Scientist: The target is an N-terminal phage integrase SAM-like domain-containing protein from Bacillota.

Its sequence: MTFADFIQLYMKDFEERVKPSTKANKVHPIELKIILFFGKKVLEGIKPTDVHKWQNELKNYRNKNSEGYSETYLRSINNQLTAIFNYAVKYYGLKENPCHKAGTSL

The starting nanobody: QVQLQESGGGLVQPGGSLRLSCAASGTGSISNFAGWYRQAPGKERELVASILGYSNIYYAESVEGRFTISRDNVKNTLYLQMNSLKPEDTAMYYCRDVISQSWGQGTQVTVSS

Computed backbone of the complex, before any changes:
């Protein structure tokens, strides 16, 4: 199954817990960034090097004003990805969380 | 690659309404992960509304309560219903398929008194 297939199951499982009719302004944009990078990848084929590459792309991002993401926001993004993969390990048969060897704190 | 085409833009008075449509062409299909972005002249393209999966819907604060994103799975079309339009909503509007990362060509929305 792809990451996109898995994330639909993940989101459905947490739908009532996370929100009413509108997603919080922090969580949905973070999920969007995650899905943009990982969506087509095979879930069990995602390696720590894929996570590291994604983290570097986020760190190097700059807008029109040459502004990057804050350290706090980068940490929030990493925490969300780690939580998603932890869920896959616990409930969907993933063997290891690839974020652990990519240097994530969680 | 999914080819996307927007339509439904135009000139409208403040307080008016428009409905934008986005369809995949050929044998492609727009995914369950899709959204609408807009870009005003001289500004960054910004997320307006998105659907991630079945019912995970986001609206930017500036449009919440006025805009509604929806998807017709039979017609394979993504919609943006825009009500109570304001001059600050003037922009080129783009749809995006999140899975393929494809963008549409854009449709212009102009709100002027």
């Amino acid at each position: 199954m792809t990451f996109a297939d898995f994330i639909q199951l993940y989101m459905k499982d947490f739908e009532e817990r996370v929100k009413p009719s509108t997603k919080a302004n922090k969580v949905h944009p973070i999920e969007l960034k995650i899905i943009l990078f990982f969506g087509k990848k095979v879930l069990e084929g995602i390696k720590p090097t894929d996570v590291h590459k994604w983290q570097n792309e986020l760190k190097n991002y700059r807008n029109k004003n040459s502004e990057g993401y804050s350290e706090t926001y980068l940490r929030s993004i990493n925490n969300q990805l780690t939580a998603i993969f932890n869920y896959a390990v616990k409930y969907y048969g993933l063997k290891e969380n690839p974020c652990h060897k990519a240097g994530t704190s969680l | 690659q999914v080819q996307l085409q927007e339509s439904g833009g135009g000139l409208v008075q403040p307080g008016g309404s428009l409905r934008l449509s986005c369809a995949a062409s050929g044998t492609g299909s727009i995914s369950n992960f899709a959204g609408w972005y807009r870009q005003a002249p001289g500004k960054e393209r910004e997320l307006v509304a998105s659907i991630l999966g079945y019912s995970n819907i986001y609206y930017a604060e500036s449009v919440e309560g006025r805009f509604t994103i929806s998807r017709d799975n039979v017609k394979n079309t993504l919609y943006l219903q825009m009500n109570s339009l304001k001059p600050e909503d003037t922009a080129m509007y783009y749809c995006r398929d999140v899975i393929s990362q494809s963008w549409g060509q854009g449709t212009q929305v102009t709100v002027s008194s």

Colleague: Every structure and binding outcome here is predicted, not measured.

Scientist: Numbering each chain sequentially, what does the binder mutant Phe33Tyr+Val98Asp do to predicted binding?

Colleague: A large decline. Phe33 in CDR1 rests against target Ile7, Gln8 and Ile35, and Val98 in CDR3 against target Leu32, Ile35 and Leu36. The mutant has no reliable pose. Burying a charge among those greasy residues is probably costly, though either mutation could be responsible.

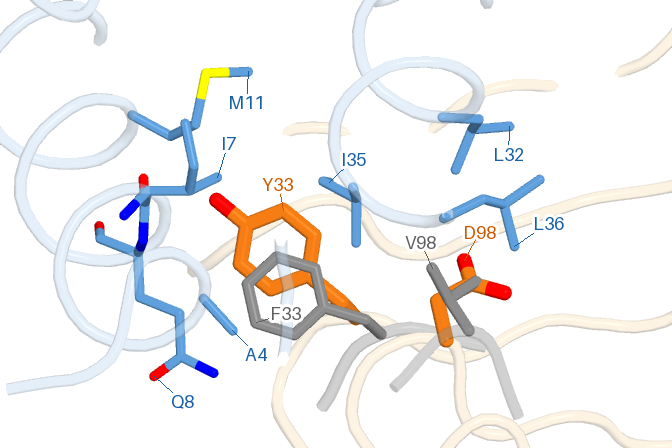
Phe33Tyr+Val98Asp, old side chains gray and new orange, with target residues including Ile7, Leu32 and Ile35 in blue. These views use one predicted model apiece and draw its polar contacts as dashes; the description keeps to bonds found in a majority of the models.

Scientist: Does Ser55Lys+Val98Phe raise, lower or preserve predicted binding?

Colleague: It raises it, and this becomes the baseline. In CDR2, position 55 trades a hydrogen bond to target Glu15 for a glancing contact. Phe98 keeps target Leu32 and Leu36 but not Ile35, and some framework contacts disappear. An aromatic ring may suit those leucines, but neither mutation can be credited alone.

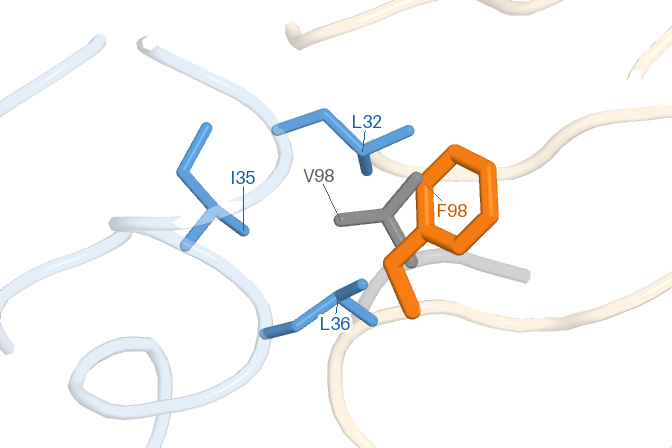
Val98Phe beside target Leu32, Ile35 and Leu36.

Scientist: Is Phe33Gly a weaker or stronger partner?

Colleague: Far weaker, the prediction says. Phe33 covers target Ala4, Ile7, Gln8 and Ile35 in the baseline, and with glycine the binder cannot be placed confidently. The ring seems to be a hydrophobic anchor.

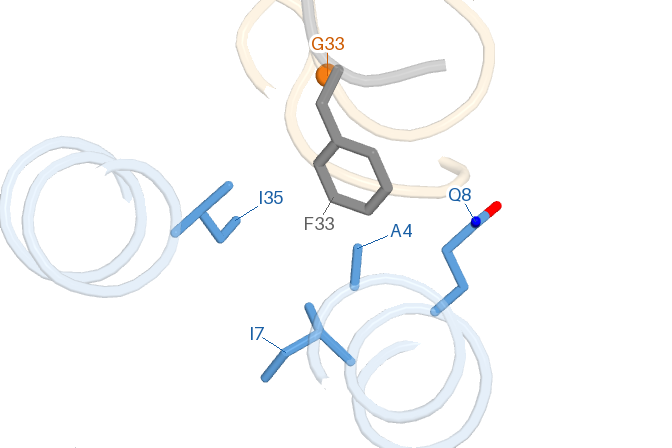
Phe33Gly laid onto the earlier pose, with target Ala4, Ile7, Gln8 and Ile35.

Scientist: Does Phe33Ser+Ile57Gly outperform the baseline?

Colleague: No, it is predicted to underperform. Ser33 only brushes target Gln8, and position 57 in CDR2 loses its faint contact with target His28. The binder shifts, and its Asn56 loses a hydrogen bond to target Glu31. A small polar group probably cannot replace the ring, though Gly57 may also loosen the loop.

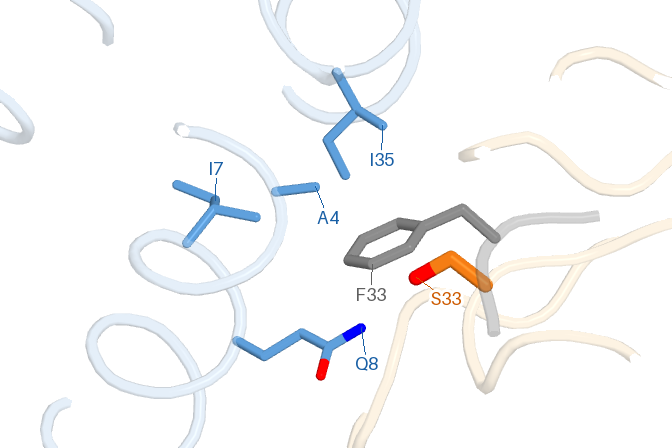
Phe33Ser with target Ala4, Ile7, Gln8 and Ile35.

Scientist: Does Asn32Tyr+Phe98Met improve or worsen modelled binding?

Colleague: It worsens it greatly. Tyr32 in CDR1 leans on target Gln8, which asparagine only grazes, Met98 keeps target Leu32 and Leu36, and binder Phe33 gains target Met11. These contacts don't explain the loss.

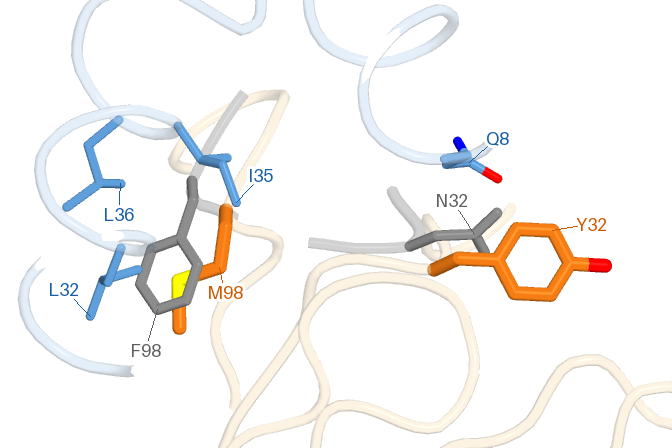
Asn32Tyr+Phe98Met with target Gln8, Leu32, Ile35 and Leu36.

Scientist: With Asn32Thr+Lys55Leu, does predicted binding drop?

Colleague: Yes, sharply. Two marginal contacts actually firm up: Thr32 hydrogen-bonds to target Gln8, and Leu55 lies against target Glu15. Replacing a positive charge with a hydrocarbon beside an acid may hurt, but the two effects can't be separated.

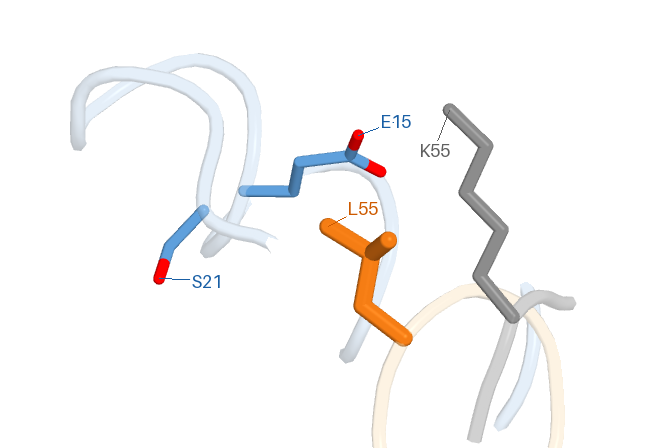
Lys55Leu with target Glu15 and Ser21.

Scientist: What is the consequence of Lys55Tyr?

Colleague: A decline in predicted binding. Tyrosine settles against target Lys12 and Glu15, whereas lysine hardly reaches Glu15. That suggests charge matters more here than contact area.

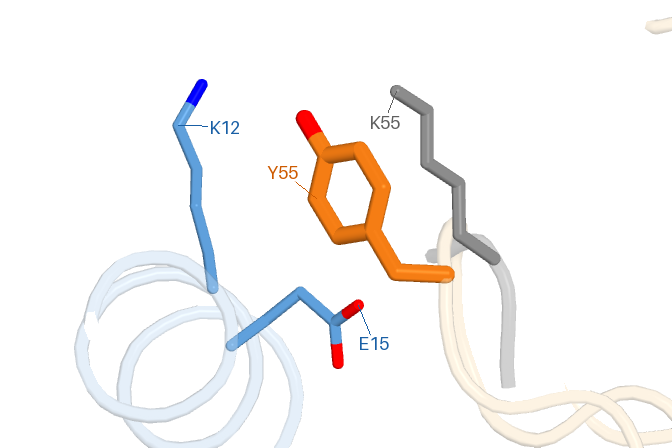
Lys55Tyr beside target Lys12 and Glu15.

Scientist: Does Tyr58Leu+Ile99Glu raise, lower or preserve computed binding?

Colleague: It lowers it severely, leaving no dependable pose. In the baseline, Tyr58 in CDR2 meets target His28, and Ile99 in CDR3 meets target Ala4. Losing a ring beside the histidine could be the cause, as could putting a charge against the alanine.

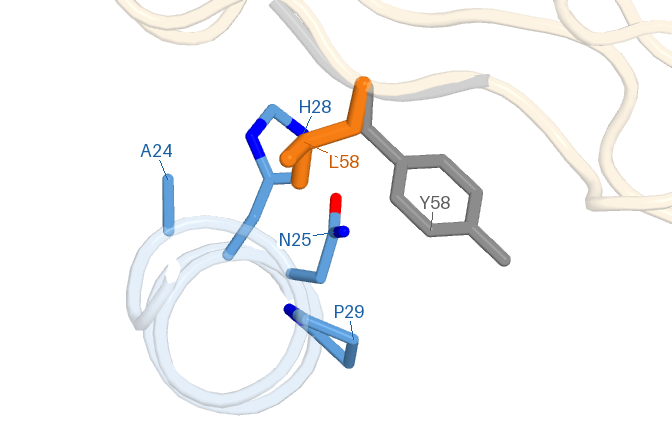
Tyr58Leu laid onto the earlier pose, with target Ala24, Asn25, His28 and Pro29.

Scientist: Is Arg96Met a weaker or stronger partner?

Colleague: Neither, by the prediction, so the baseline keeps arginine. Both side chains at this CDR3 position just skim target Leu36, and the charge appears to matter little.

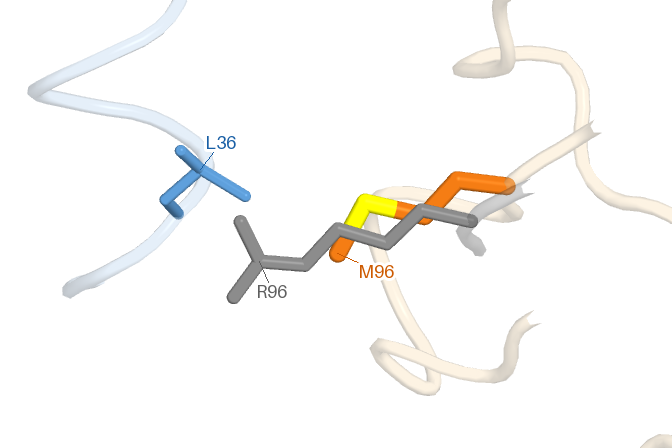
Arg96Met near target Leu36.

Scientist: Does Ser100Thr outperform the baseline?

Colleague: No, they are predicted to bind alike, and serine stays. This CDR3 position makes no lasting target contact in either form, so the extra methyl presumably has nothing to engage.

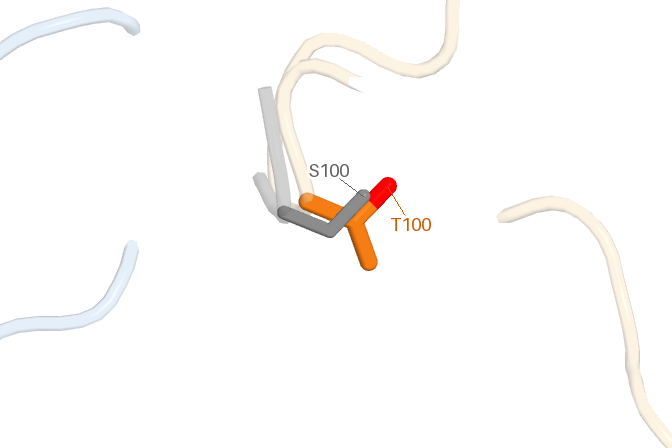
Ser100Thr, with no target residue near enough to draw.

Scientist: Does Asn56Thr+Phe98Leu improve or worsen predicted binding?

Colleague: It makes it much worse. Asn56 in CDR2 hydrogen-bonds to target His28 and Glu31, while threonine bonds to target Glu15 instead. Leu98 retains target Leu32 and Leu36, but binder Leu52 loses target Leu32. The rerouted hydrogen bonds and the missing ring may both contribute.

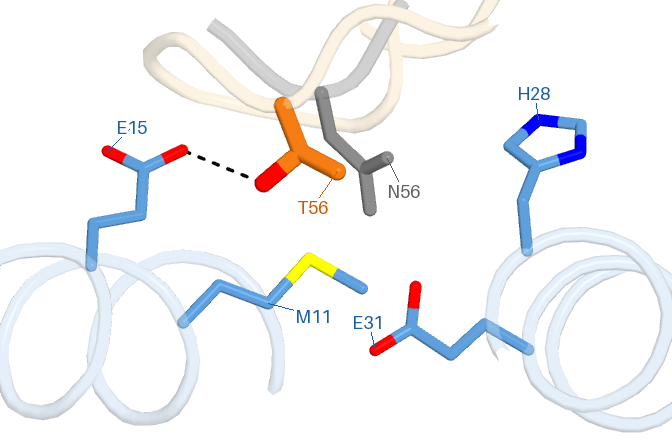
Asn56Thr with target Met11, Glu15, His28 and Glu31.

Scientist: With Phe33Ile, does modelled binding drop?

Colleague: Yes, it drops. Isoleucine keeps target Gln8 and Ile35 but gives up Ala4 and Ile7. CDR2 gains backbone hydrogen bonds to target Glu15 and His28, yet its Leu52 loses target Ile35 and its Asn56 loses target Glu31. Hydrophobicity alone seems insufficient without the ring's shape.

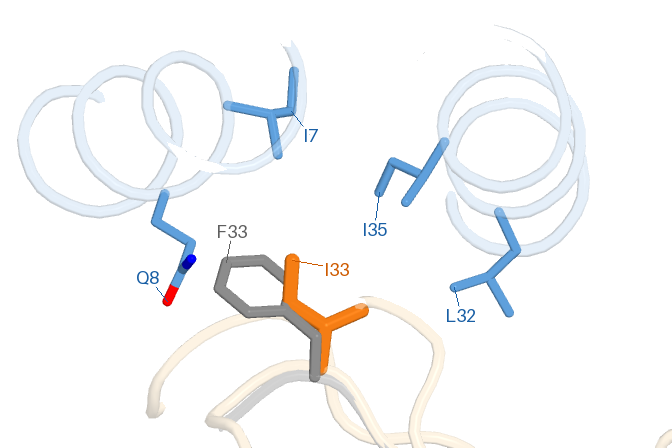
Phe33Ile, the old binder laid onto the new pose, with target Ile7, Gln8, Leu32 and Ile35.

Scientist: How would you sum up Asn56Tyr?

Colleague: A predicted decline. Tyrosine presses against target Met11 and His28 and makes a backbone hydrogen bond to His28, but the amide's bonds to His28 and Glu31 are gone. Even a new salt bridge from binder Lys55 to target Glu15 apparently fails to compensate.

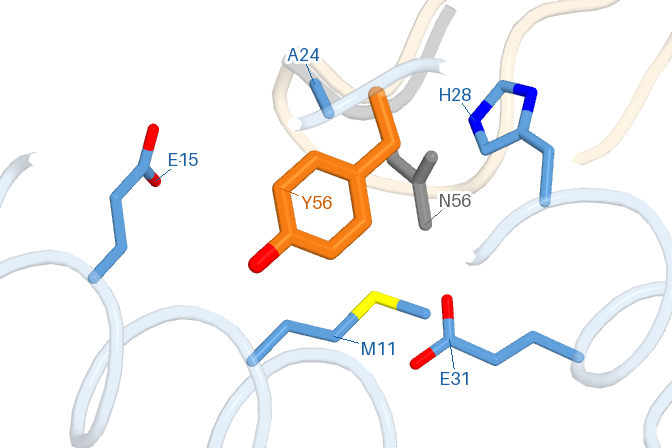
Asn56Tyr with target Met11, Glu15, His28 and Glu31.

Scientist: Does Asn32Ala+Phe98Asp raise, lower or preserve expected binding?

Colleague: It lowers it drastically, and no credible pose emerges. Asn32 has only a light touch on target Gln8 to lose, whereas Phe98 sits on target Leu32 and Leu36. Both mutants carrying Asp98 lack a reliable pose, which points to the charge, although neither isolates it.

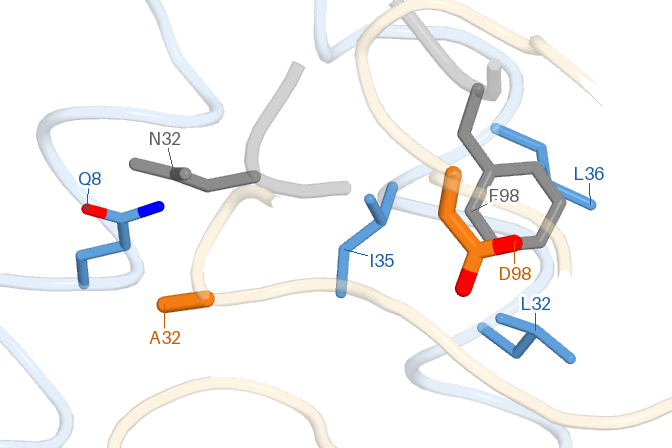
Asn32Ala+Phe98Asp with target Gln8, Leu32, Ile35 and Leu36.

Scientist: Is Tyr58Trp a weaker or stronger partner?

Colleague: Apparently neither in the prediction, so tyrosine stays. Tryptophan keeps the contact with target His28 and adds target Asn25. Either aromatic seems to serve, with no evident reward for size.

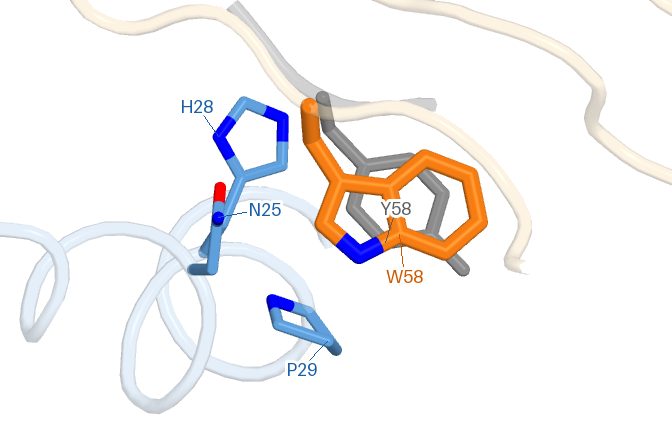
Tyr58Trp with target Asn25, His28 and Pro29.

Scientist: Does Tyr54Arg outperform the baseline?

Colleague: Yes, it is predicted to bind better and becomes the new baseline. Tyr54 in CDR2 rests on target Lys12; arginine instead forms a salt bridge with target Glu16 and a backbone hydrogen bond to Glu15. Its positive charge likely complements this acidic pair. Binder Phe33, Arg96 and Ile99 also gain packing against target Met11, Leu36 and Gln8, respectively.

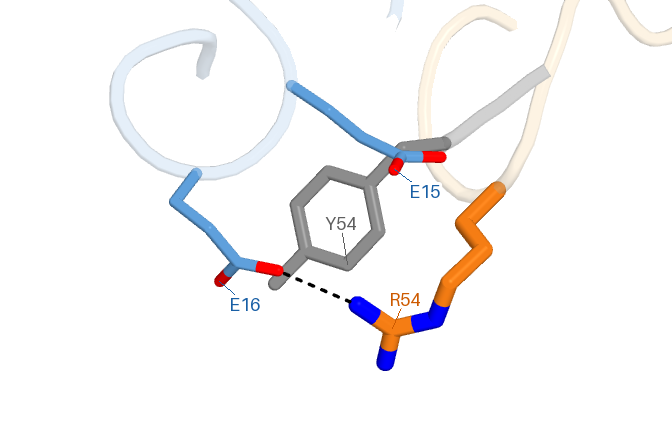
Tyr54Arg, the old binder laid onto the new pose, with target Glu15 and Glu16.

Scientist: Does Phe33Trp improve or worsen computed binding?

Colleague: It worsens it greatly. Phe33 now contacts target Gln8, Met11 and Ile35; tryptophan leaves Gln8 and adds target Glu31 and Leu32. CDR2 picks up some contacts, but its Leu52 loses target His28 and Ile35, and its Arg54 loses the backbone bond to target Glu15. The larger ring probably crowds that loop.

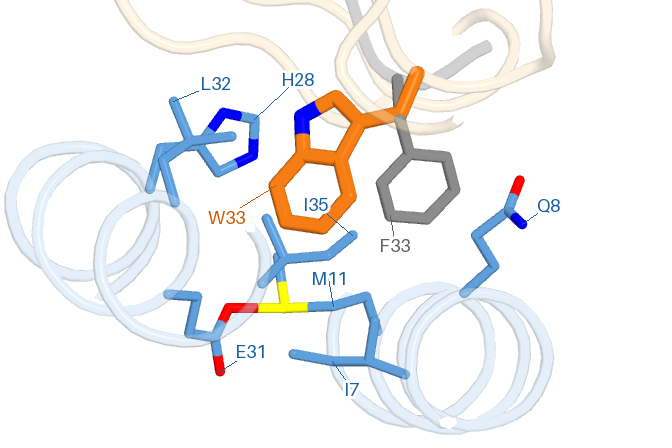
Phe33Trp with target Gln8, Met11, Glu31, Leu32 and Ile35.

Scientist: With Asn56Ser+Phe98Tyr, does predicted binding drop?

Colleague: Yes, it drops. Ser56 preserves the hydrogen bonds to target His28 and Glu31 but not the packing against His28. Tyr98 keeps target Leu32 and Leu36, while binder Arg96 loses target Leu36 and binder Lys55 gains contacts with target Glu15. Thinner packing or a hydroxyl near the leucines might be responsible.

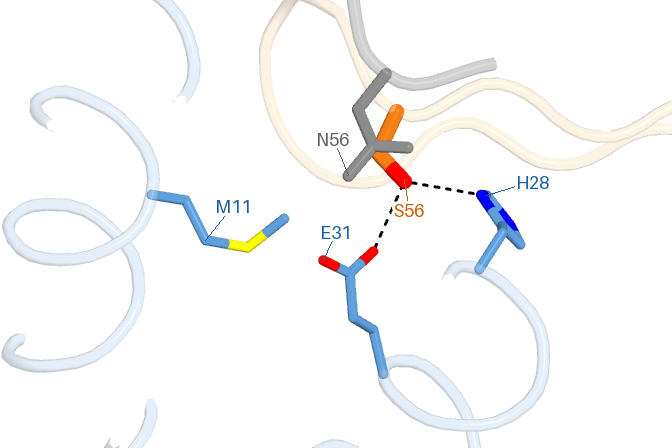
Asn56Ser with target Met11, His28 and Glu31.

Scientist: Which design is best overall?

Colleague: Tyr54Arg+Ser55Lys+Val98Phe. Its predicted binding is far better than the starting nanobody's, with moderate confidence in the interface.

Its sequence: QVQLQESGGGLVQPGGSLRLSCAASGTGSISNFAGWYRQAPGKERELVASILGRKNIYYAESVEGRFTISRDNVKNTLYLQMNSLKPEDTAMYYCRDFISQSWGQGTQVTVSS

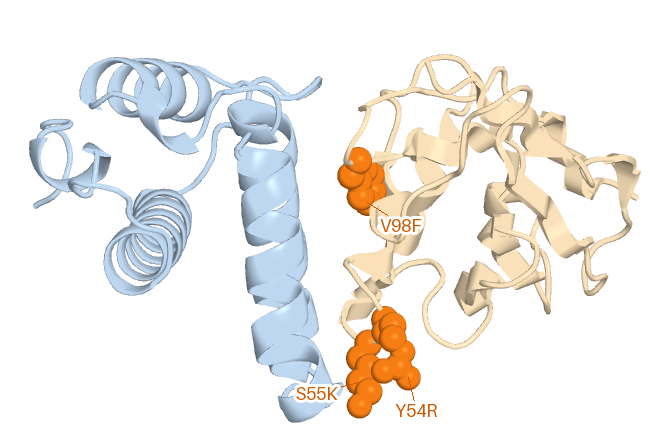
The final complex, target pale blue and binder pale orange, with side chains that differ from the start as orange spheres.

Scientist: What does this target want from a binder?

Colleague: The predictions favor well-fitted hydrophobic groups alongside a polar, positively charged CDR2. Binder position 33 prefers phenylalanine against target Gln8, Met11 and Ile35; both smaller and larger replacements fare worse. Phenylalanine also looks best at binder position 98, on target Leu32 and Leu36, though that evidence comes entirely from double mutants.

In CDR2, they favor Arg54 and Lys55, which both form salt bridges with target Glu16 in the final model, Asn56 hydrogen-bonding to target His28 and Glu31, and an aromatic at 58 beside target His28. Binder positions 96 and 100 tolerate the substitutions tried, without benefit.

They argue against an acid facing the target's leucines, bulky uncharged residues at binder position 55, and treating extra contacts as progress, since several mutants add contacts yet are predicted to bind less well.